Side-chain swaps in a nanobody against a HEAT repeat protein

The target was a HEAT repeat domain-containing protein from Catellatospora, possibly a single domain of it. Its binding site was a largely helical surface that mixed nonpolar, aromatic and charged side chains.

Target sequence: MAGYRRVLEARDPTVPADRLAELAVDDVRPVRIYVARHPRTEGATLARLMADEDELVRWNALLNPNTPAHALAELAADEEQKHGVKWSTSLHIIARHPNADPELRTHLLAAGWVCCTDR

Starting nanobody: EVQLVESGGGLVQAGGSLRLSCAASGSISSVLEIGWYRQAPGKQRVVVASIFIDGFISYSNSVKGRFTISRDNAKNTVYLQMNSLKPEDTAVYYCWLDDGYGNDYWGQGTQVTVSS

Predicted starting complex, target first:
Amino acid sequence: MAGYRRVLEARDPTVPADRLAELAVDDVRPVRIYVARHPRTEGATLARLMADEDELVRWNALLNPNTPAHALAELAADEEQKHGVKWSTSLHIIARHPNADPELRTHLLAAGWVCCTDR
Amino acid sequence: EVQLVESGGGLVQAGGSLRLSCAASGSISSVLEIGWYRQAPGKQRVVVASIFIDGFISYSNSVKGRFTISRDNAKNTVYLQMNSLKPEDTAVYYCWLDDGYGNDYWGQGTQVTVSS
Repeated sequence: MAGYRRVLEARDPTVPADRLAELAVDDVRPVRIYVARHPRTEGATLARLMADEDELVRWNALLNPNTPAHALAELAADEEQKHGVKWSTSLHIIARHPNADPELRTHLLAAGWVCCTDR
Repeated sequence: EVQLVESGGGLVQAGGSLRLSCAASGSISSVLEIGWYRQAPGKQRVVVASIFIDGFISYSNSVKGRFTISRDNAKNTVYLQMNSLKPEDTAVYYCWLDDGYGNDYWGQGTQVTVSS
């Protein structure tokens, strides 16, 4: 019951970044998912959410344009180690992410498993 | 890709009831949020009621106690029972779904008109 108020708060476009950081550790999964998605969530918070136990939290943090380069690099290395060079949607997103390091982006695009179309 | 089809709208006198249905073309059991928005003439589309992935249900303050959202996962259908309708409830009602992966899906809308 209390969790739905915090979900509505995490969806509010005007919620301050400090409050989003507090909500990022909420035990209610939808709260953390909406924090990961929020345009005001700061990079340090997003880096932590990239390691969240919940797949949707991690996914929404990955899509957030504020997610910092080091978090993207860590996920990319982990994905390549776990899955080899097979096609990966996460690596496709990282290759197109505004904060991806240019060297990482060039590596992913040259490997050929991140393409211009979704598969 | 999910298609959403609303039904059950219509004209009703104040104090009356309507039940809206929304049939989804795919599974709704694991989506982040599914529910209803409405858009009154000249107004922004606003949330009415939602069911979240963890089973939480949220209502806007203007409909609490009068509207009930529910779902049938086996039929991939969500419902909105609207009781004690007021002229202020007049709007196009949209079924809406957020899959949690960054995709939003909207129905075409169904008109609800509440006469005084």

All structures and effects on binding here were computed, not measured. Residues are numbered sequentially along each chain, not by an antibody scheme, and every swap was made in the nanobody, on the best design so far.

1. When G100N was introduced, looser binding was predicted. G100 in CDR3 had hydrogen-bonded through its backbone to target N60, and the mutant could not be placed reliably on the target. Glycine may allow a close approach or backbone shape that asparagine does not.

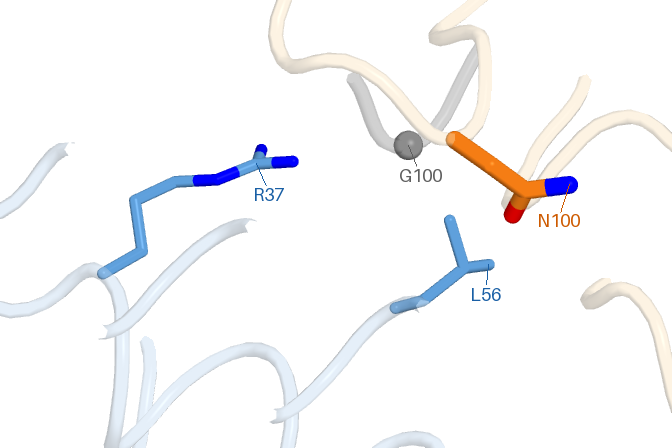
G100N overlaid on the earlier pose near target R37 and L56, with the old residue gray, the new one orange and target residues blue. In every panel, a dashed line is a polar contact in that particular model; the description keeps to bonds found in a majority of the models.

2. Against the starting design, E33L lowered predicted affinity. E33 in CDR1 had formed a salt bridge with target R11 and a hydrogen bond to target Y34. Leucine can make neither, which probably explains why no dependable pose emerged.

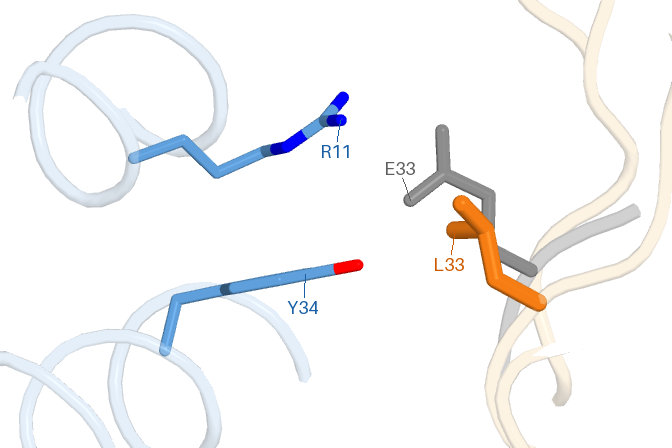
E33L beside target R11 and Y34.

3. For L32G + S58D, the computed call was weaker binding. L32 in CDR1 had packed against target I33 and Y34, while S58 in CDR2 only grazed target L8. The mutant's position was uncertain. Either removing a nonpolar side chain or adding a charge near a leucine could have been responsible.

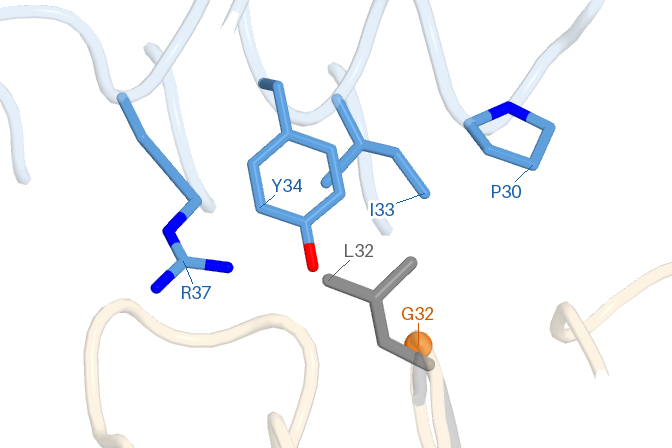
L32G with target P30, I33, Y34 and R37.

4. Introducing F52W + D54K reduced expected affinity. In CDR2, F52 had rested on target V7 and Y34, and D54 on target P30. No trustworthy complex resulted. The larger ring may have crowded its site, or lysine may have been repelled by nearby target R29.

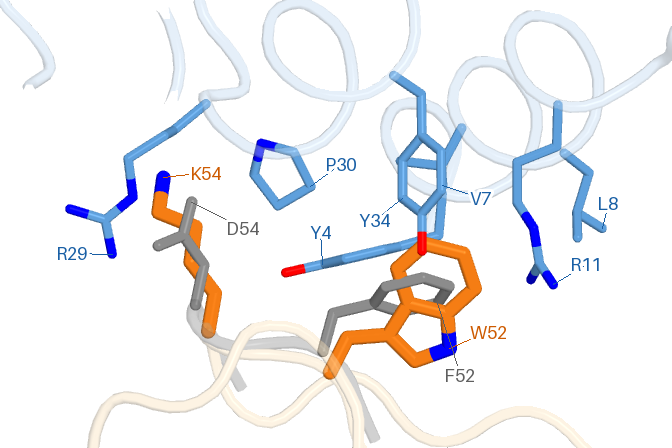
F52W + D54K among target V7, R11, R29, P30 and Y34.

5. With E33R, modelled binding loosened and the pose became unreliable. The swap replaced the negative partner of target R11 with another positive charge, plausibly turning attraction into repulsion.

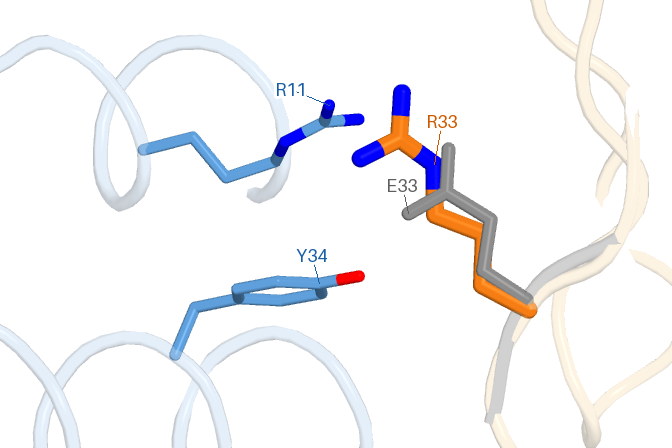
E33R overlaid on the earlier pose beside target R11 and Y34.

6. Relative to the starting design, L32Y + S58P lowered predicted affinity, leaving the binding mode unresolved. Tyrosine may have fitted poorly where leucine had met target I33 and Y34, but proline could equally have distorted the CDR2 backbone.

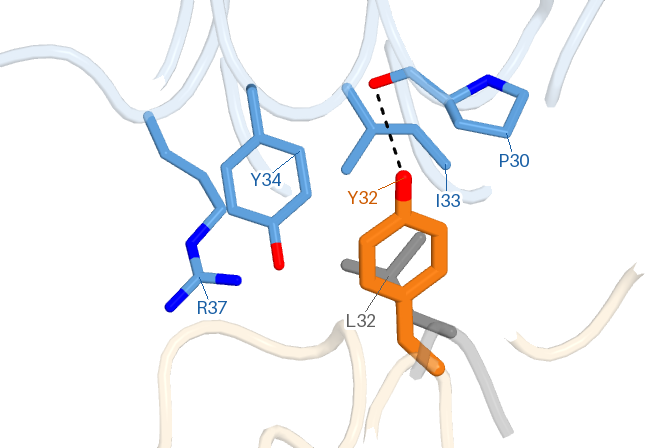
L32Y with target P30, I33, Y34 and R37.

7. The computed call for E33N was weaker binding, again without a credible pose. Asparagine can hydrogen-bond, but it is neutral and shorter than glutamate. Together with the leucine and arginine results, this suggested that target R11 and Y34 favored a negative charge with enough reach.

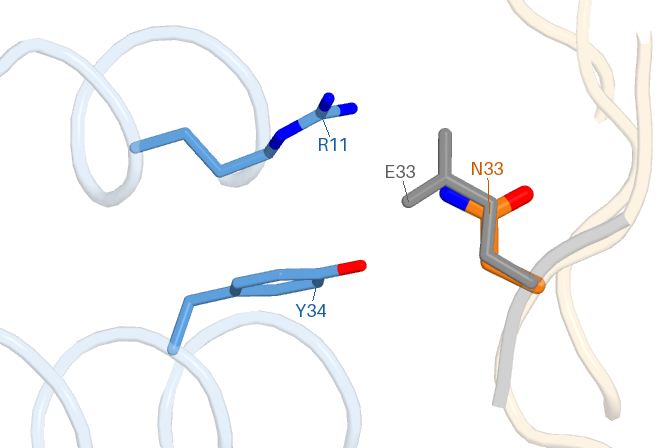
E33N overlaid on the earlier pose beside target R11 and Y34.

8. Introducing D54W reduced expected affinity. Aspartate had lain against target P30, whereas the mutant had no well-defined placement. A large, rigid ring may have been hard to accommodate there.

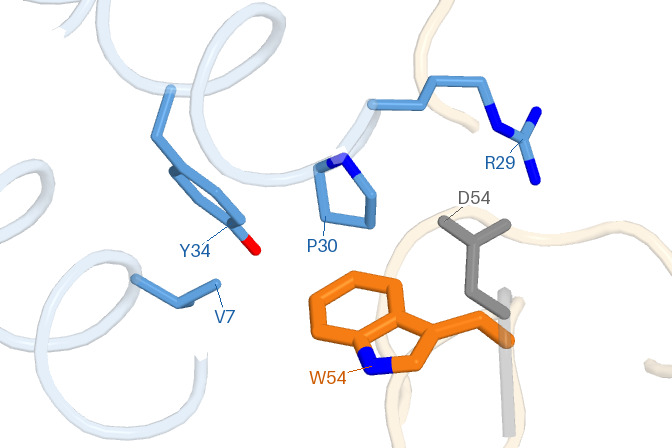
D54W near target V7, R29, P30 and Y34.

9. When D54Q was introduced, tighter binding was predicted. Glutamine kept the contact with target P30, packed against target R29 and hydrogen-bonded to that residue's backbone. Nanobody I53 also gained contact with P30. Glutamine's extra length and its amide, which can donate a hydrogen bond, probably made the difference. This mutant became the best design so far.

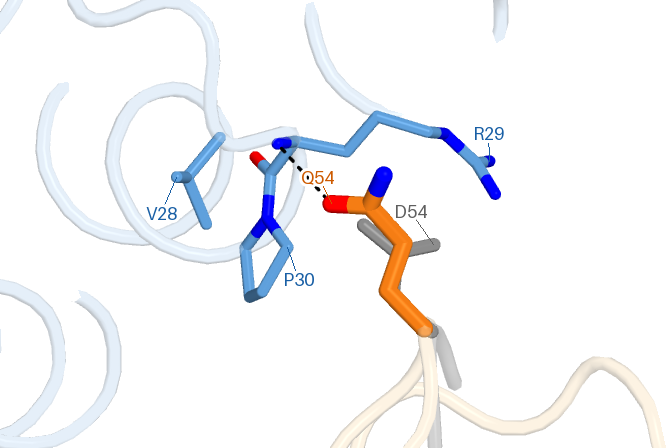
D54Q with target V28, R29 and P30.

10. Against the D54Q design, G102L left predicted affinity about level. G102 in CDR3 had only brushed target R37, while leucine packed against both R37 and target L63. There was evidently room for a side chain, but added contact brought no clear benefit, and the swap was not kept.

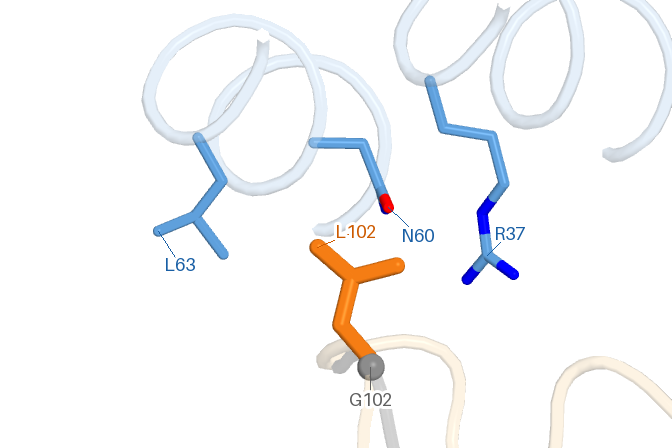
G102L with target R37, N60 and L63.

11. For I53F, the computed call was weaker binding. I53 in CDR2 had sat against target R29 and P30, and the mutant could not be positioned with confidence. The aromatic ring may have been too bulky or rigid for that spot.

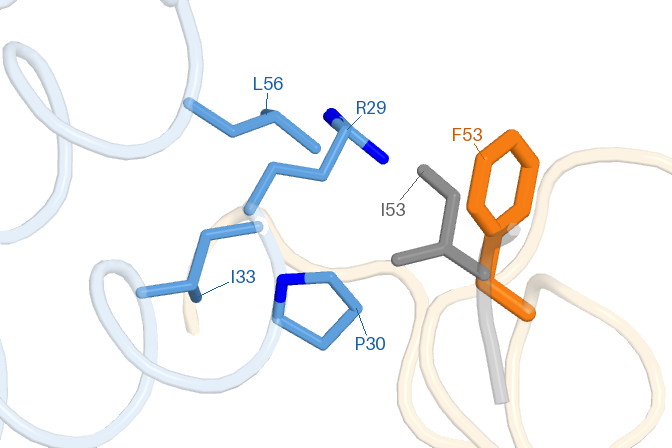
I53F near target R29, P30, I33 and L56.

12. Introducing Q54S + G100S sharply reduced expected affinity and left no reliable pose. Serine was probably too short to reproduce the hydrogen bond from Q54 to the backbone of target R29. The other swap altered the glycine that had bonded to target N60, so either could have contributed.

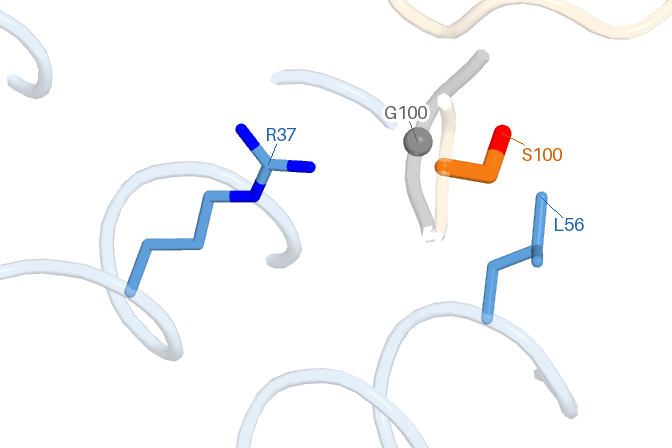
G100S near target R37 and L56.

13. With L32D + Y101V, much looser binding was predicted. L32 had nestled against target P30, I33 and Y34. Y101 in CDR3 had packed on target L56 and W59 and hydrogen-bonded to target E55 and, through its own backbone, to W59. The complex became uncertain, perhaps because a charge faced a nonpolar patch, because valine lacked tyrosine's ring and hydroxyl, or both.

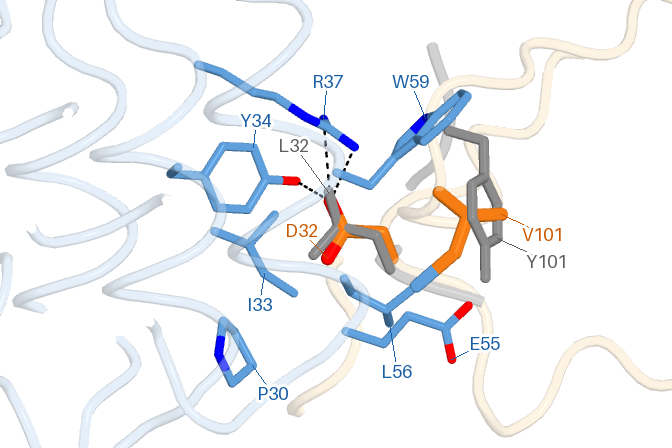
L32D + Y101V with target P30, I33, Y34, E55, L56 and W59.

14. Compared with the best design so far, I53L + G102M greatly raised predicted affinity. Leucine packed against target R29 and P30 as isoleucine had, while methionine reached target L63, which glycine had not. These contacts did not fully explain so large a gain, since leucine at 102 had also reached L63 without clear benefit. Neither swap was tested alone, and both were carried forward.

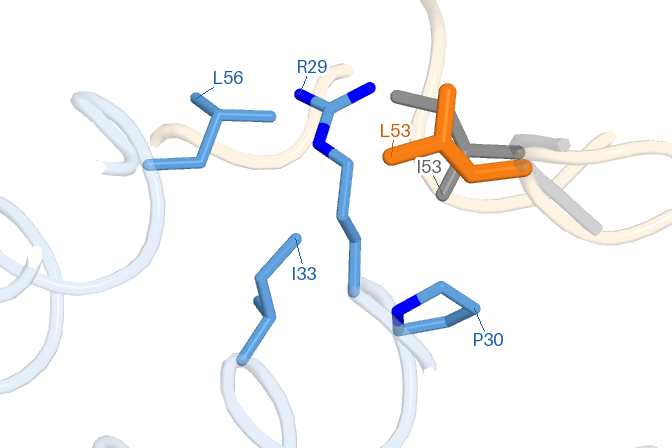
I53L near target R29, P30, I33 and L56.

15. The computed call for F56I was stronger binding. F56 in CDR2 had spread across target G3, Y4, V28 and P30, whereas isoleucine sat on Y4 and V7. Nanobody F52 gained target P30 but lost L8 and R11, and nanobody L53 lost target R29. The smaller side chain may have let the loop settle better, even with some contacts gone. The swap was kept.

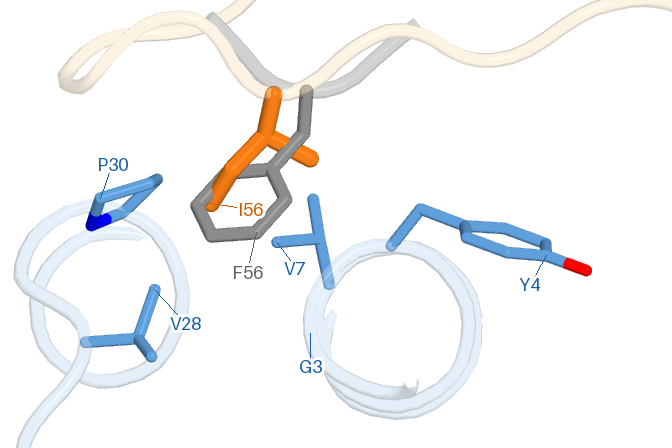
F56I among target G3, Y4, V7, V28 and P30.

16. Introducing S58N reduced expected affinity. Asparagine packed against target L8, which serine had scarcely reached. Pressing a polar amide against a nonpolar side chain may have cost more than the contact returned.

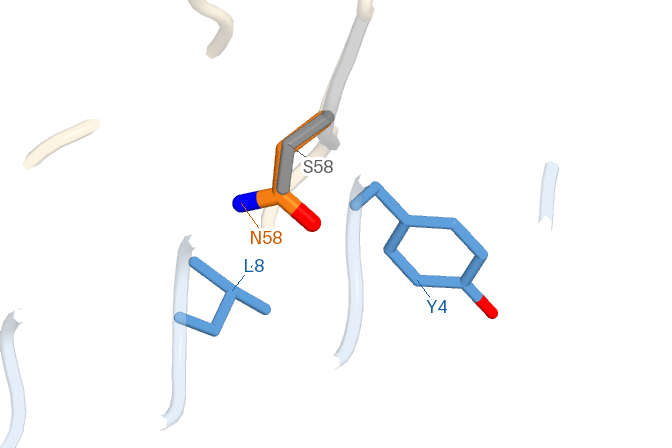
S58N beside target Y4 and L8.

17. When L32F + Y101L was introduced, modelled binding became much looser and the pose doubtful. Both new residues were hydrophobic, but phenylalanine brought extra bulk toward target P30, I33 and Y34, and leucine had no hydroxyl to offer target E55. Their effects could not be separated.

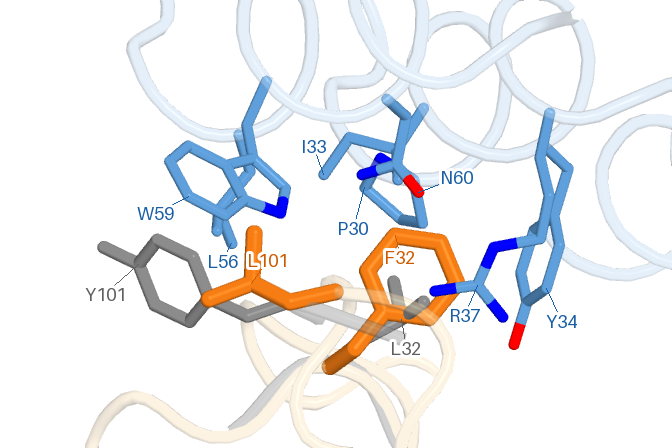
L32F + Y101L overlaid on the earlier pose with target P30, I33, Y34, L56 and W59.

18. Against the best design so far, I57M + D98Q greatly lowered predicted affinity, with no dependable placement. I57 in CDR2 had only skimmed target Y4, while D98 in CDR3 had formed a salt bridge with target R37. Losing that charge seemed the likelier cause, though it was not isolated.

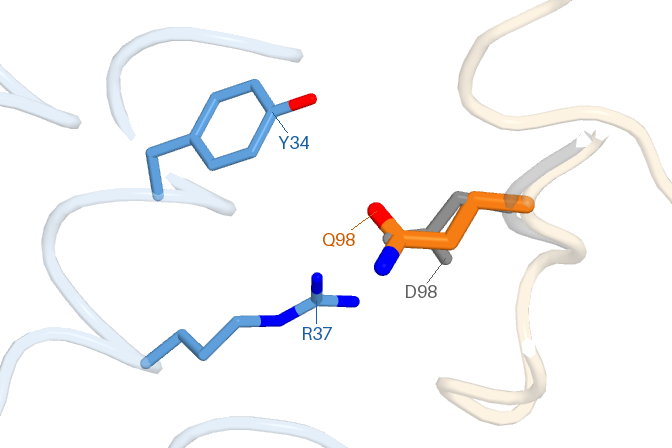
D98Q overlaid on the earlier pose near target Y34 and R37.

19. For F52I, the computed call was weaker binding. Phenylalanine had spanned target V7, P30 and Y34, but isoleucine retained only P30. Nanobody I56 also lost target V7, although nanobody Q54 picked up P30. The ring's breadth probably helped it bridge this patch.

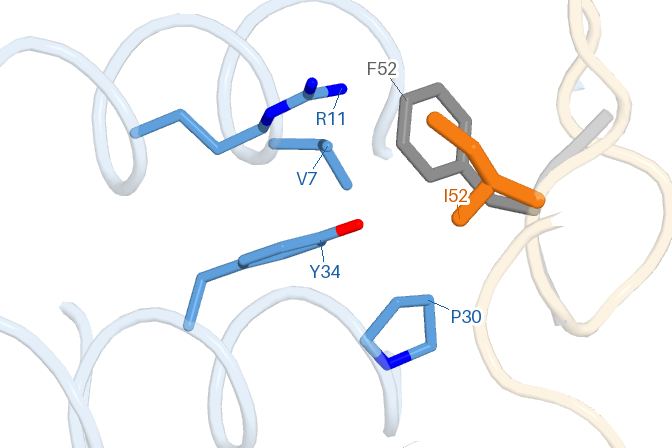
F52I with target V7, R11, P30 and Y34.

The best design overall carried I53L + D54Q + F56I + G102M. It was predicted to bind far better than the starting nanobody, with a confidently modelled interface.

Final nanobody: EVQLVESGGGLVQAGGSLRLSCAASGSISSVLEIGWYRQAPGKQRVVVASIFLQGIISYSNSVKGRFTISRDNAKNTVYLQMNSLKPEDTAVYYCWLDDGYMNDYWGQGTQVTVSS

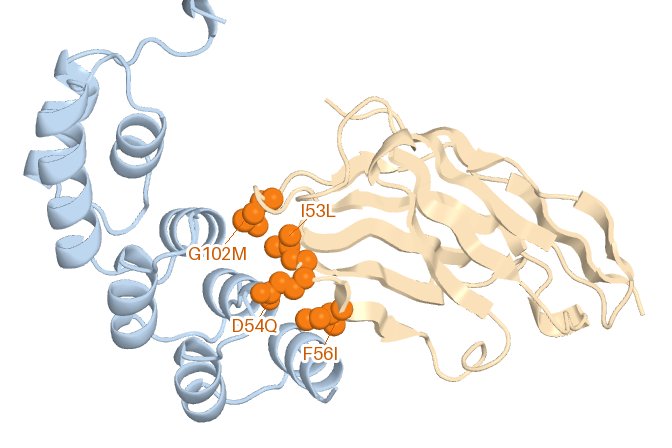
The final complex, with the target pale blue, the nanobody pale orange and the changed side chains as orange spheres.

The predictions favored acidic partners for target R11 and R37, supplied by nanobody E33 and D98. The evidence was firmest at 33, where nonpolar, neutral polar and positive replacements each fared worse alone.

Across target Y4, V7, P30, I33 and Y34, they favored nonpolar side chains of suitable size: leucine at nanobody positions 32 and 53, phenylalanine at 52 and isoleucine at 56. Glutamine at 54 supplied a hydrogen bond to the backbone of target R29. In CDR3, the favored arrangement had glycine at 100 bonding to target N60, tyrosine at 101 engaging target E55, L56 and W59, and methionine at 102 lying against target R37 and L63. Support for the nanobody's L32, L53, D98, Y101 and M102 came only from paired swaps.

The predictions argued against removing the salt bridges, placing large aromatics at 53 or 54, trading the ring at 52 for isoleucine, or putting asparagine at 58 or 100. They favored well-matched shape and chemistry over simply adding contact.